# A minibinder against an archaeal nucleoside 2-deoxyribosyltransferase

Our target was this nucleoside 2-deoxyribosyltransferase sequence from a Candidatus Woesearchaeota archaeon: MKNILVLGALPKDEERIGIYKSIASVCKEHADNISTPIETAGFKGTEKERYERAFQKVREADLIIGELSEPSTGQGMEIMEAANLNKPVVILALEGSKVSGLVRGCPAVKKILFYNDKGDLKKKLEKHLTS

We started from this 94-residue minibinder: SNSSSPKDQKLKKEIVKISKEQIKESKVSPQKFFDALLYAYVLADVAKEMEKIAIKKLPKNINKKKVKKIVELLEMSEISKFKMIMEVRDEIFS

Predicted starting complex, target first:
């Protein structure tokens, strides 16, 4: 596929960065371009420009991966737009995290994968992408 | 993180200098320049990969030797490469 978009909380520490690097390491074998919250954190712009950039990336995506261990209102808006555009969504969340009932009921959400660590995340995501 | 470390402050100043030179010489926008560094940071396991990926995302006229130098300096940082890239970016956009 051409584009994978990774949604998630802006990285606040090395653990969050490591999660996104782990997701990207799997996805780079399946897509030409991987966009993650690490690049979003680096974007300098107005709130309007951030909104426009976020939804342009949703429109360009062939697959959306939502890492929802730390959910936000913005991620919910992006997942709803993915559903409106008939784009497939895969949810990743740390085992024990609460995933919103609206996300679980979203018709675009094809799979929800709970993981225990970065190794488990990579294994489950790779299995899904090759199935 | 400790961005006030004398070592890291010196590294930050040098990376800022080289980054400003690259932006001016190649006419790449500051935003596109840091997008490329962060993209490469995410995808690379080692410094050599980060250098190659960043160069690929930047204009053809980018000075590859200066990109290599930036990556080398980032490897020397006591704070994480991510935090150093963000501090350099903040300085350039200030």
């Amino acid at each position: 596929m051409k584009n994978i978009l990774v949604l998630g909380a802006l990285p606040k520490d090395e653990e969050r960065i490591g999660i996104y690097k782990s997701i990207a390491s799997v996805c780079k074998e399946h897509a030409d371009n991987i966009s993650t919250p690490i690049e979003t954190a680096g974007f300098k712009g107005t709130e309007k420009e951030r909104y426009e950039r976020a939804f342009q990336k949703v429109r360009e995506a062939d697959l959306i991966i939502g890492e929802l261990s730390e959910p936000s209102t913005g991620q919910g808006m992006e997942i709803m737009e993915a559903a409106n555009l008939n784009k497939p969504v895969v949810i990743l969340a740390l085992e024990g995290s609460k995933v919103s009932g609206l996300v679980r009921g979203c018709p675009a959400v094809k799979k929800i994968l709970f993981y225990n660590d970065k190794g488990d995340l990579k294994k489950k995501l790779e299995k899904h992408l090759t199935s | 993180s400790n961005s006030s470390s004398p070592k890291d402050q010196k590294l930050k100043k040098e990376i800022v200098k080289i980054s400003k030179e690259q932006i001016k010489e190649s006419k790449v926008s500051p935003q596109k320049f840091f997008d490329a560094l962060l993209y490469a940071y995410v995808l690379a396991d080692v410094a050599k990969e980060m250098e190659k990926i960043a160069i690929k995302k930047l204009p053809k006229n980018i000075n590859k030797k200066k990109v290599k130098k930036i990556v080398e300096l980032l490897e020397m940082s006591e704070i994480s490469k991510f935090k150093m890239i963000m501090e350099v970016r903040d300085e350039i956009f200030s």

The site on the target included a helical stretch from E14 to K28, a strand bearing N33 and I34, and a helix from I38 to G42 leading into a loop with F43 and K44. The binder met it mainly with its second helix, through Q31, L38, Y39, Y41, V42 and L43, and its fifth, through F82, M86, R89 and F93.

Nothing here was measured: every structure and every effect is a prediction. Each mutant was made from the best design so far, the incumbent, and compared with it.

## The edges at target N33 and K44

Let's begin with K20→R + K57→R, which the predictions placed above the incumbent. On the binder's third helix, K57 had only grazed target N33, whereas arginine, with its broad, hydrogen-rich tip, hydrogen-bonded to it. Binder position 20 made no lasting contact either way. The new bond was a plausible cause, though the swaps were not separated. Both were carried forward.

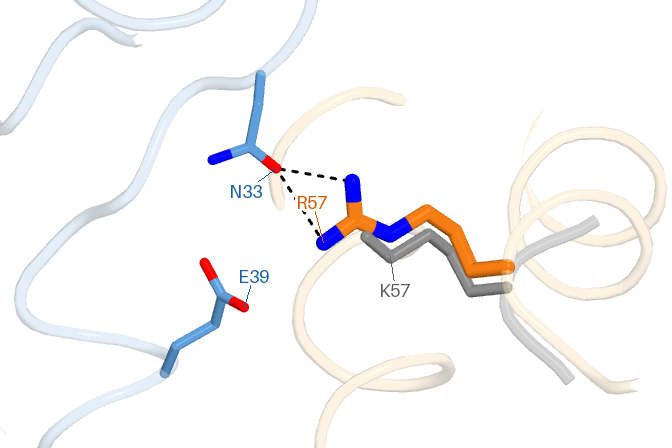
K57→R beside target N33 and E39, with the old side chain gray, the new one orange and target residues blue. Each close-up shows one of several predicted models, with close polar atoms joined by dashes; the description keeps to bonds found in a majority of the models.

Edited by Y39→N + R89→K + F93→Q, the binder was expected to bind about as strongly. Binder N39 kept the tyrosine's hydrogen bond to the backbone of target I34 and added one to target E39. K89 lost the arginine's bonds to the backbone of target A41 and G42, while Q93 gained a backbone bond to target K44. Gains and losses may have cancelled, and the incumbent stayed.

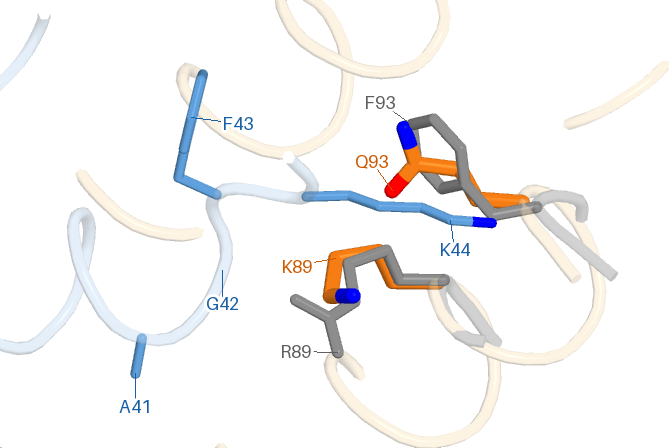
R89→K and F93→Q beside target A41, G42, F43 and K44.

## The hydrophobic patch around target I17 and I38

For F82→Y + F93→D, the predicted change in binding was a large decrease. Binder F82 had nestled against target P11, I17 and I38, and tyrosine lost P11. Perhaps its hydroxyl suited that greasy patch poorly. Binder D93 still lay against target K44, but formed no salt bridge and offered much less surface than a ring.

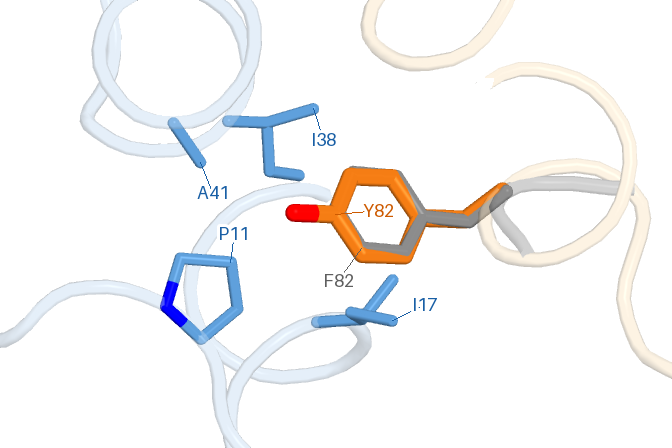
F82→Y among target P11, I17, I38 and A41.

Y39→M + V42→L landed far below the incumbent in the predictions. Methionine gave up binder Y39's bond to the target I34 backbone. Binder L42 left target I38 for Y20, K21, A24 and T36, and binder R57 lost target N33. Touching more residues was evidently no guarantee of a better fit.

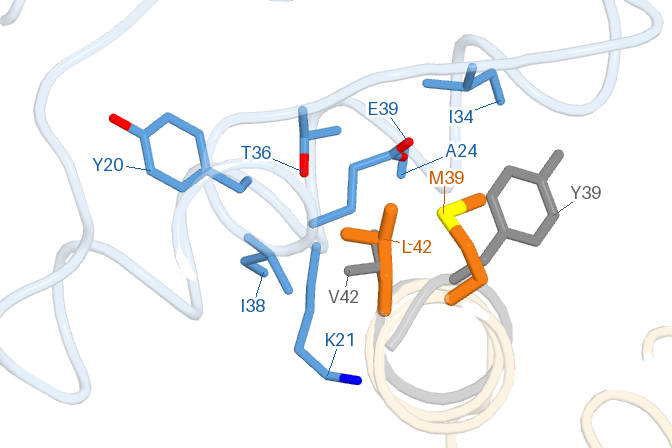
V42→L and Y39→M with target Y20, K21, A24, I34, T36, I38 and E39.

With R57→E + F82→E, the binder was predicted to bind far less strongly, and no reliable complex emerged. We could only reason from the old contacts: glutamate could not donate the bond that binder R57 had made to target N33, and at binder position 82 it would put a charge among hydrocarbons.

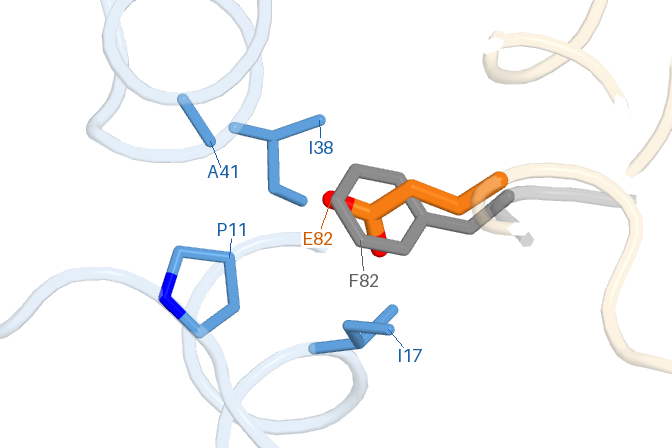
F82→E laid onto the incumbent's pose, near target P11, I17, I38 and A41.

The computed effect of L38→P + R89→K was a steep drop in binding, with the binder's placement left uncertain. Binder L38 had rested on target I38 and E39. Proline would shrink that contact and, lacking a backbone NH, could disrupt the second helix. Since K89 had been tolerated in an earlier mutant, proline was the likelier culprit.

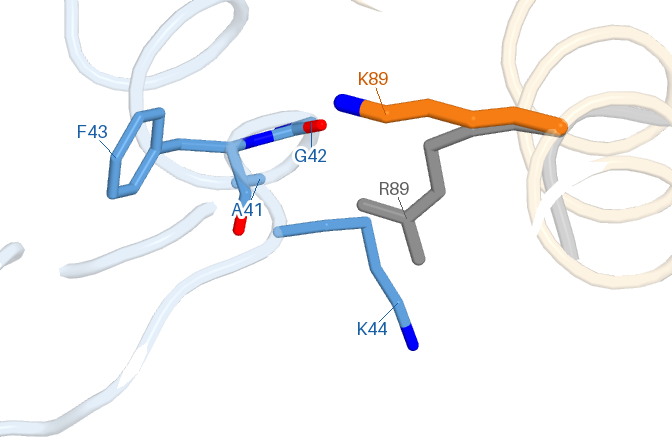
R89→K laid onto the incumbent's pose, near target A41, G42, F43 and K44.

The predictions put V42→W + S80→A far beneath the incumbent and found no convincing way to dock it. Binder V42 had sat against target I38, where tryptophan's double ring may have been too bulky. Alanine also removed the hydroxyl through which binder loop residue S80 had bonded to target E14.

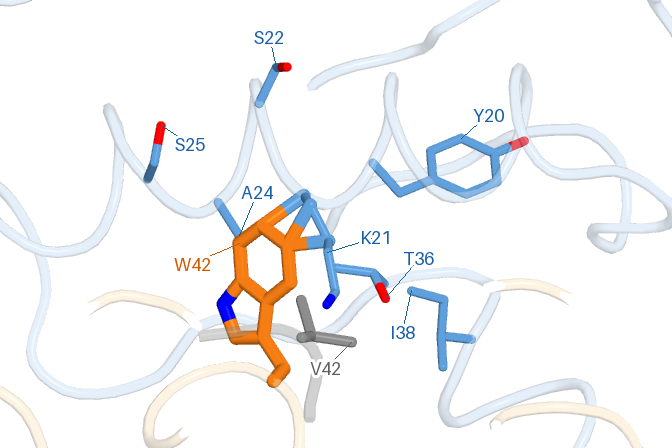
V42→W with target Y20, K21, A24, T36 and I38.

Given Q31→F + F82→M, the binder was expected to hold on much more weakly, again without a trustworthy pose. Binder Q31 had hydrogen-bonded to the backbone of target G42 and K44, which a phenylalanine side chain cannot do. Methionine kept binder position 82 hydrophobic, but traded a flat, rigid ring for a flexible chain.

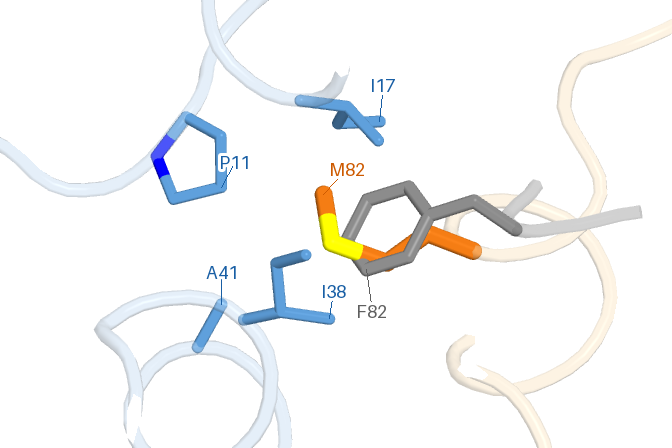
F82→M near target P11, I17, I38 and A41.

## Around target G42, K44 and K21

For D35→V + R89→Y + F93→Q, predicted binding fell sharply, and the arrangement of the complex was unresolved. Binder D35 had only brushed target E39, and Q93 had been tolerated before. Tyrosine at binder position 89 might have crowded the turn at target A41 and G42, but the contacts could not settle the cause.

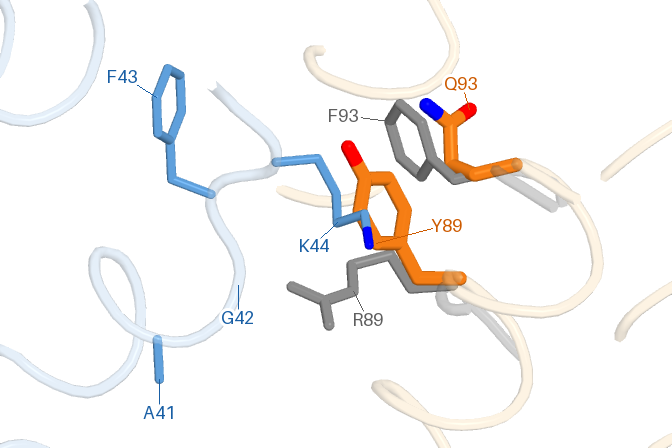
R89→Y and F93→Q laid onto the incumbent's pose, near target A41, G42, F43 and K44.

S19→M + R89→V came out ahead of the incumbent in the predictions. Binder R89 had bonded to the backbone of target A41 and G42, but also held a positive charge near target K44. Valine gave up those bonds and simply leaned on K44. Meanwhile, binder Y41 gained packing against target K21 and I38, and binder F82 against target A41. Relieving repulsion may have helped, although binder M19, away from the target, could have contributed indirectly. This became the incumbent.

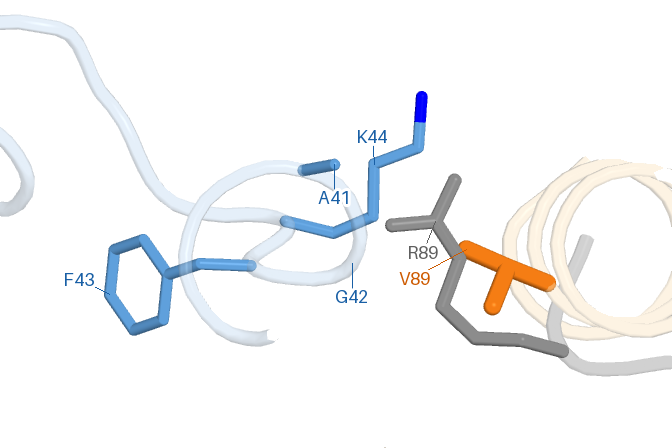
R89→V beside target A41, G42, F43 and K44.

With Y41→F + V42→A, the binder was predicted to bind much less tightly, and its position could not be pinned down. Binder Y41 had spanned target I17, K21 and I38, with V42 also on I38. Each swap only trimmed a side chain, so either the missing hydroxyl or a gap beside target I38 may have mattered.

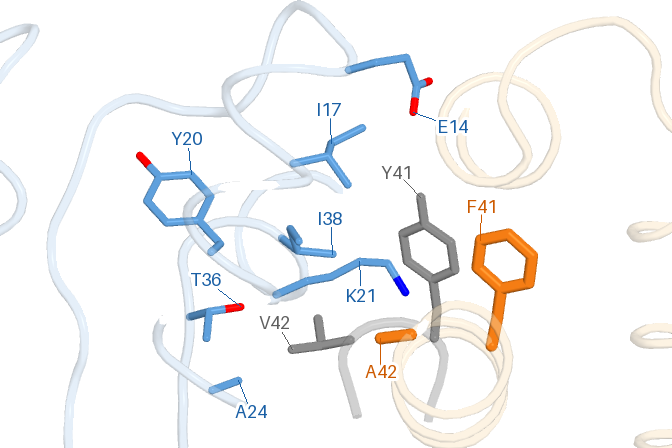
V42→A and Y41→F laid onto the incumbent's pose, near target I17, K21 and I38.

The predicted change for S4→N + F34→V + V46→D was an increase in binding. Binder F34 had made no persistent contact, whereas valine settled against target G42, whose lack of a side chain allows a close approach. Binder loop positions 4 and 46 stayed off the target, and binder A44 lost its backbone bond to target K21. The contacts explained the gain only partly, and all three swaps were kept.

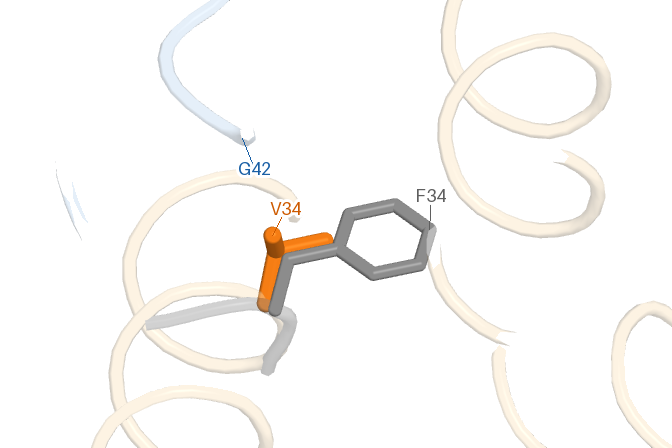
F34→V beside target G42.

## Along the target helix from E14 to K28

The predictions set Q31→L + V42→I + A44→V well below the incumbent, by a large margin. Binder L31 lay against target F43 and K44 but lost the glutamine's hydrogen bonds. Binder I42 kept target I38 and reached Y20 and K21, while V44 only skimmed the target. Binder L43 lost target A24, and a new salt bridge from binder D45 to target K21 apparently could not compensate.

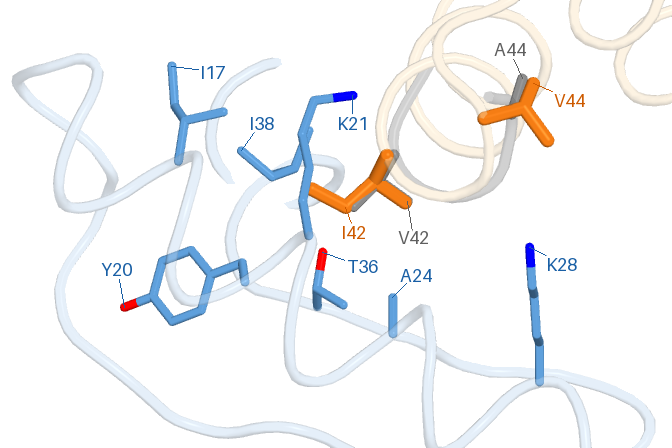
V42→I and A44→V with target I17, Y20, K21, A24, K28 and I38.

Edited by E49→F + S80→A, the binder was expected to bind about equally well, so the incumbent remained. Binder E49 had hardly reached target K28, and phenylalanine found no partner. Binder A80 lost the bond to target E14, and binder F82 slipped off target A41. That bond thus seemed dispensable, pointing to tryptophan as the problem in V42→W + S80→A.

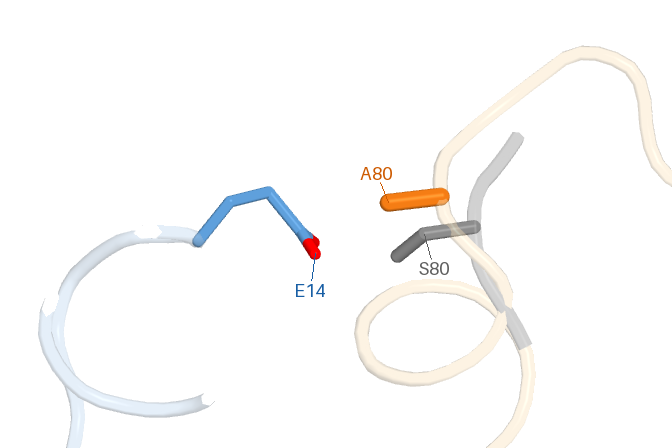
S80→A beside target E14.

For Q31→L + Y41→W + D45→Y, the computed result was a large loss of binding. Binder W41 kept the tyrosine's contacts, and Y45, like the aspartate, scarcely met target K28. But binder L31 again lacked the bonds to the target backbone, and binder L43 stopped packing against target A24 and K28. Those losses may have outweighed new polar links to target K28 and N33.

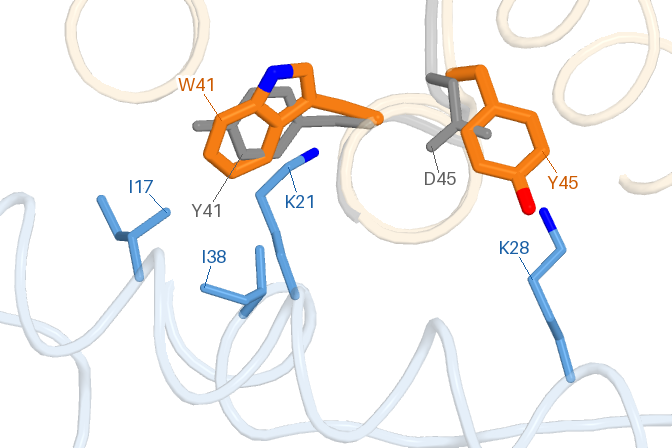
Y41→W and D45→Y with target I17, K21, K28 and I38.

V42→F + L43→K + E49→S fell far short of the incumbent in the predictions. Binder F42 spread across target A24, I34, T36, I38 and E39. Binder K43 lost the leucine's packing on target A24 and K28 and brought a like charge toward the latter, while S49 made no stable contact. Both crowding and repulsion were plausible.

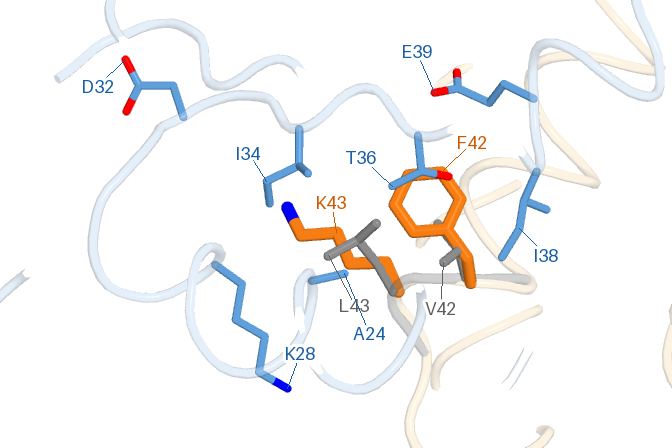
V42→F and L43→K with target A24, K28, D32, I34, T36, I38 and E39.

## Target I38 and its neighbours

With Y39→I + F82→I, the binder was predicted to bind far more weakly. Binder I82 held only target I17, losing P11, I38 and A41, so hydrophobicity without the ring's shape seemed insufficient. Binder I39 moved from target I34 to E39. Binder V34 and R57 also lost their partners, though new polar links formed to target K28.

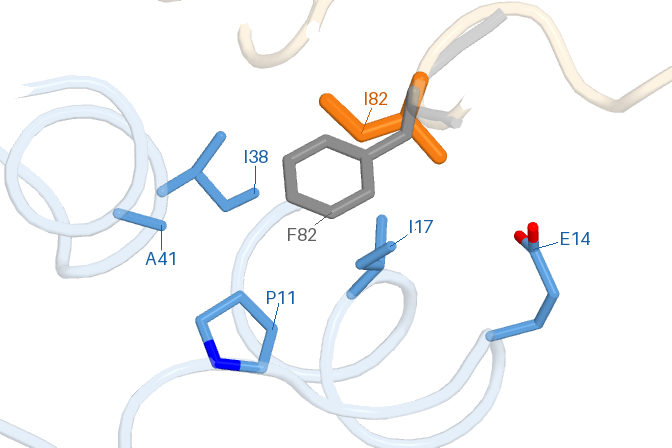
F82→I with target P11, E14, I17, I38 and A41.

The predicted effect of D35→Y + L38→N + Y39→M was a large decrease in binding. In this incumbent, binder D35 formed a salt bridge with target R53, which neutral tyrosine could not keep. Polar N38 lost target I38, and M39 left target I34. Binder Q31 and R57 also lost bonds to target G42 and N33, leaving several possible causes.

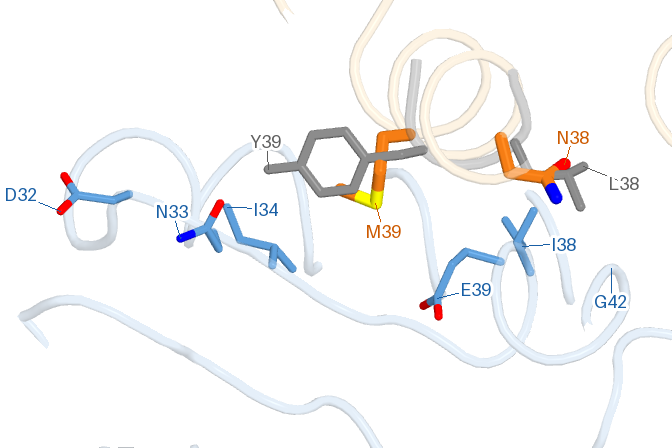
L38→N and Y39→M with target N33, I34, I38, E39 and G42.

The predictions placed Q31→V + F82→Q + D90→A far below the incumbent. Binder V31 lost the bonds to the target backbone and barely reached target F43. Polar Q82 retained only target I17, and A90 removed the salt bridge that binder D90 had made with target K44. Any of these losses could have contributed.

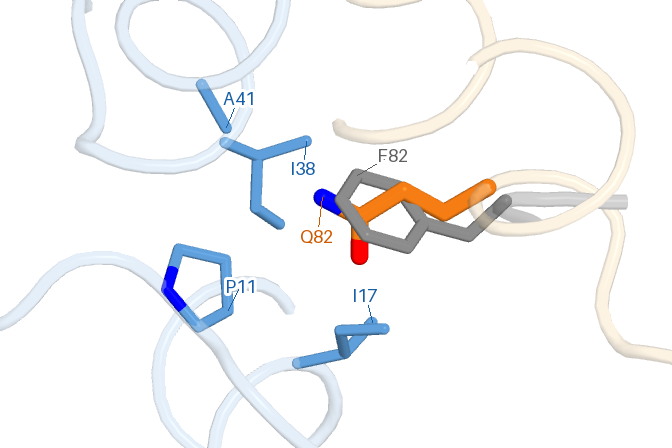
F82→Q with target P11, I17, I38 and A41.

## What this target wants

The best design carried S4→N + S19→M + K20→R + F34→V + V46→D + K57→R + R89→V. It was predicted to bind far better than the starting design, with a confidently modelled interface.

Here is its sequence: SNSNSPKDQKLKKEIVKIMREQIKESKVSPQKFVDALLYAYVLADDAKEMEKIAIKRLPKNINKKKVKKIVELLEMSEISKFKMIMEVVDEIFS

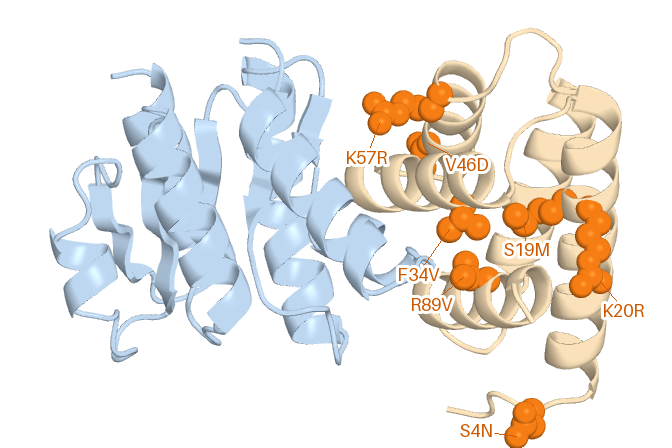
The final complex, with the target pale blue, the binder pale orange and side chains that differ from the start as orange spheres.

Because swaps always came in groups, the lessons for single positions were inferences. The predictions favored a closely fitted hydrophobic centre: binder F82 on target P11, I17, I38 and A41, with binder L38, Y41 and V42 also meeting target I38, and binder L43 on target A24 and K28. Every mutant that replaced one of those five fared far worse, even with similar side chains.

Around that centre, they favored glutamine at binder position 31 to bond to the backbone of target G42 and K44, compact valines at binder positions 34 and 89, and arginine at 57 for target N33. Binder aspartates 35 and 90 complemented target R53 and K44. Binder position 39 accepted tyrosine or asparagine, both able to hydrogen-bond, while binder positions 49 and 80 looked forgiving.

The predictions argued against proline in the binder's second helix, polar or charged groups in the hydrophobic patch, positive charge facing target K28 or K44, and any change of size at binder position 42, however many extra residues it touched.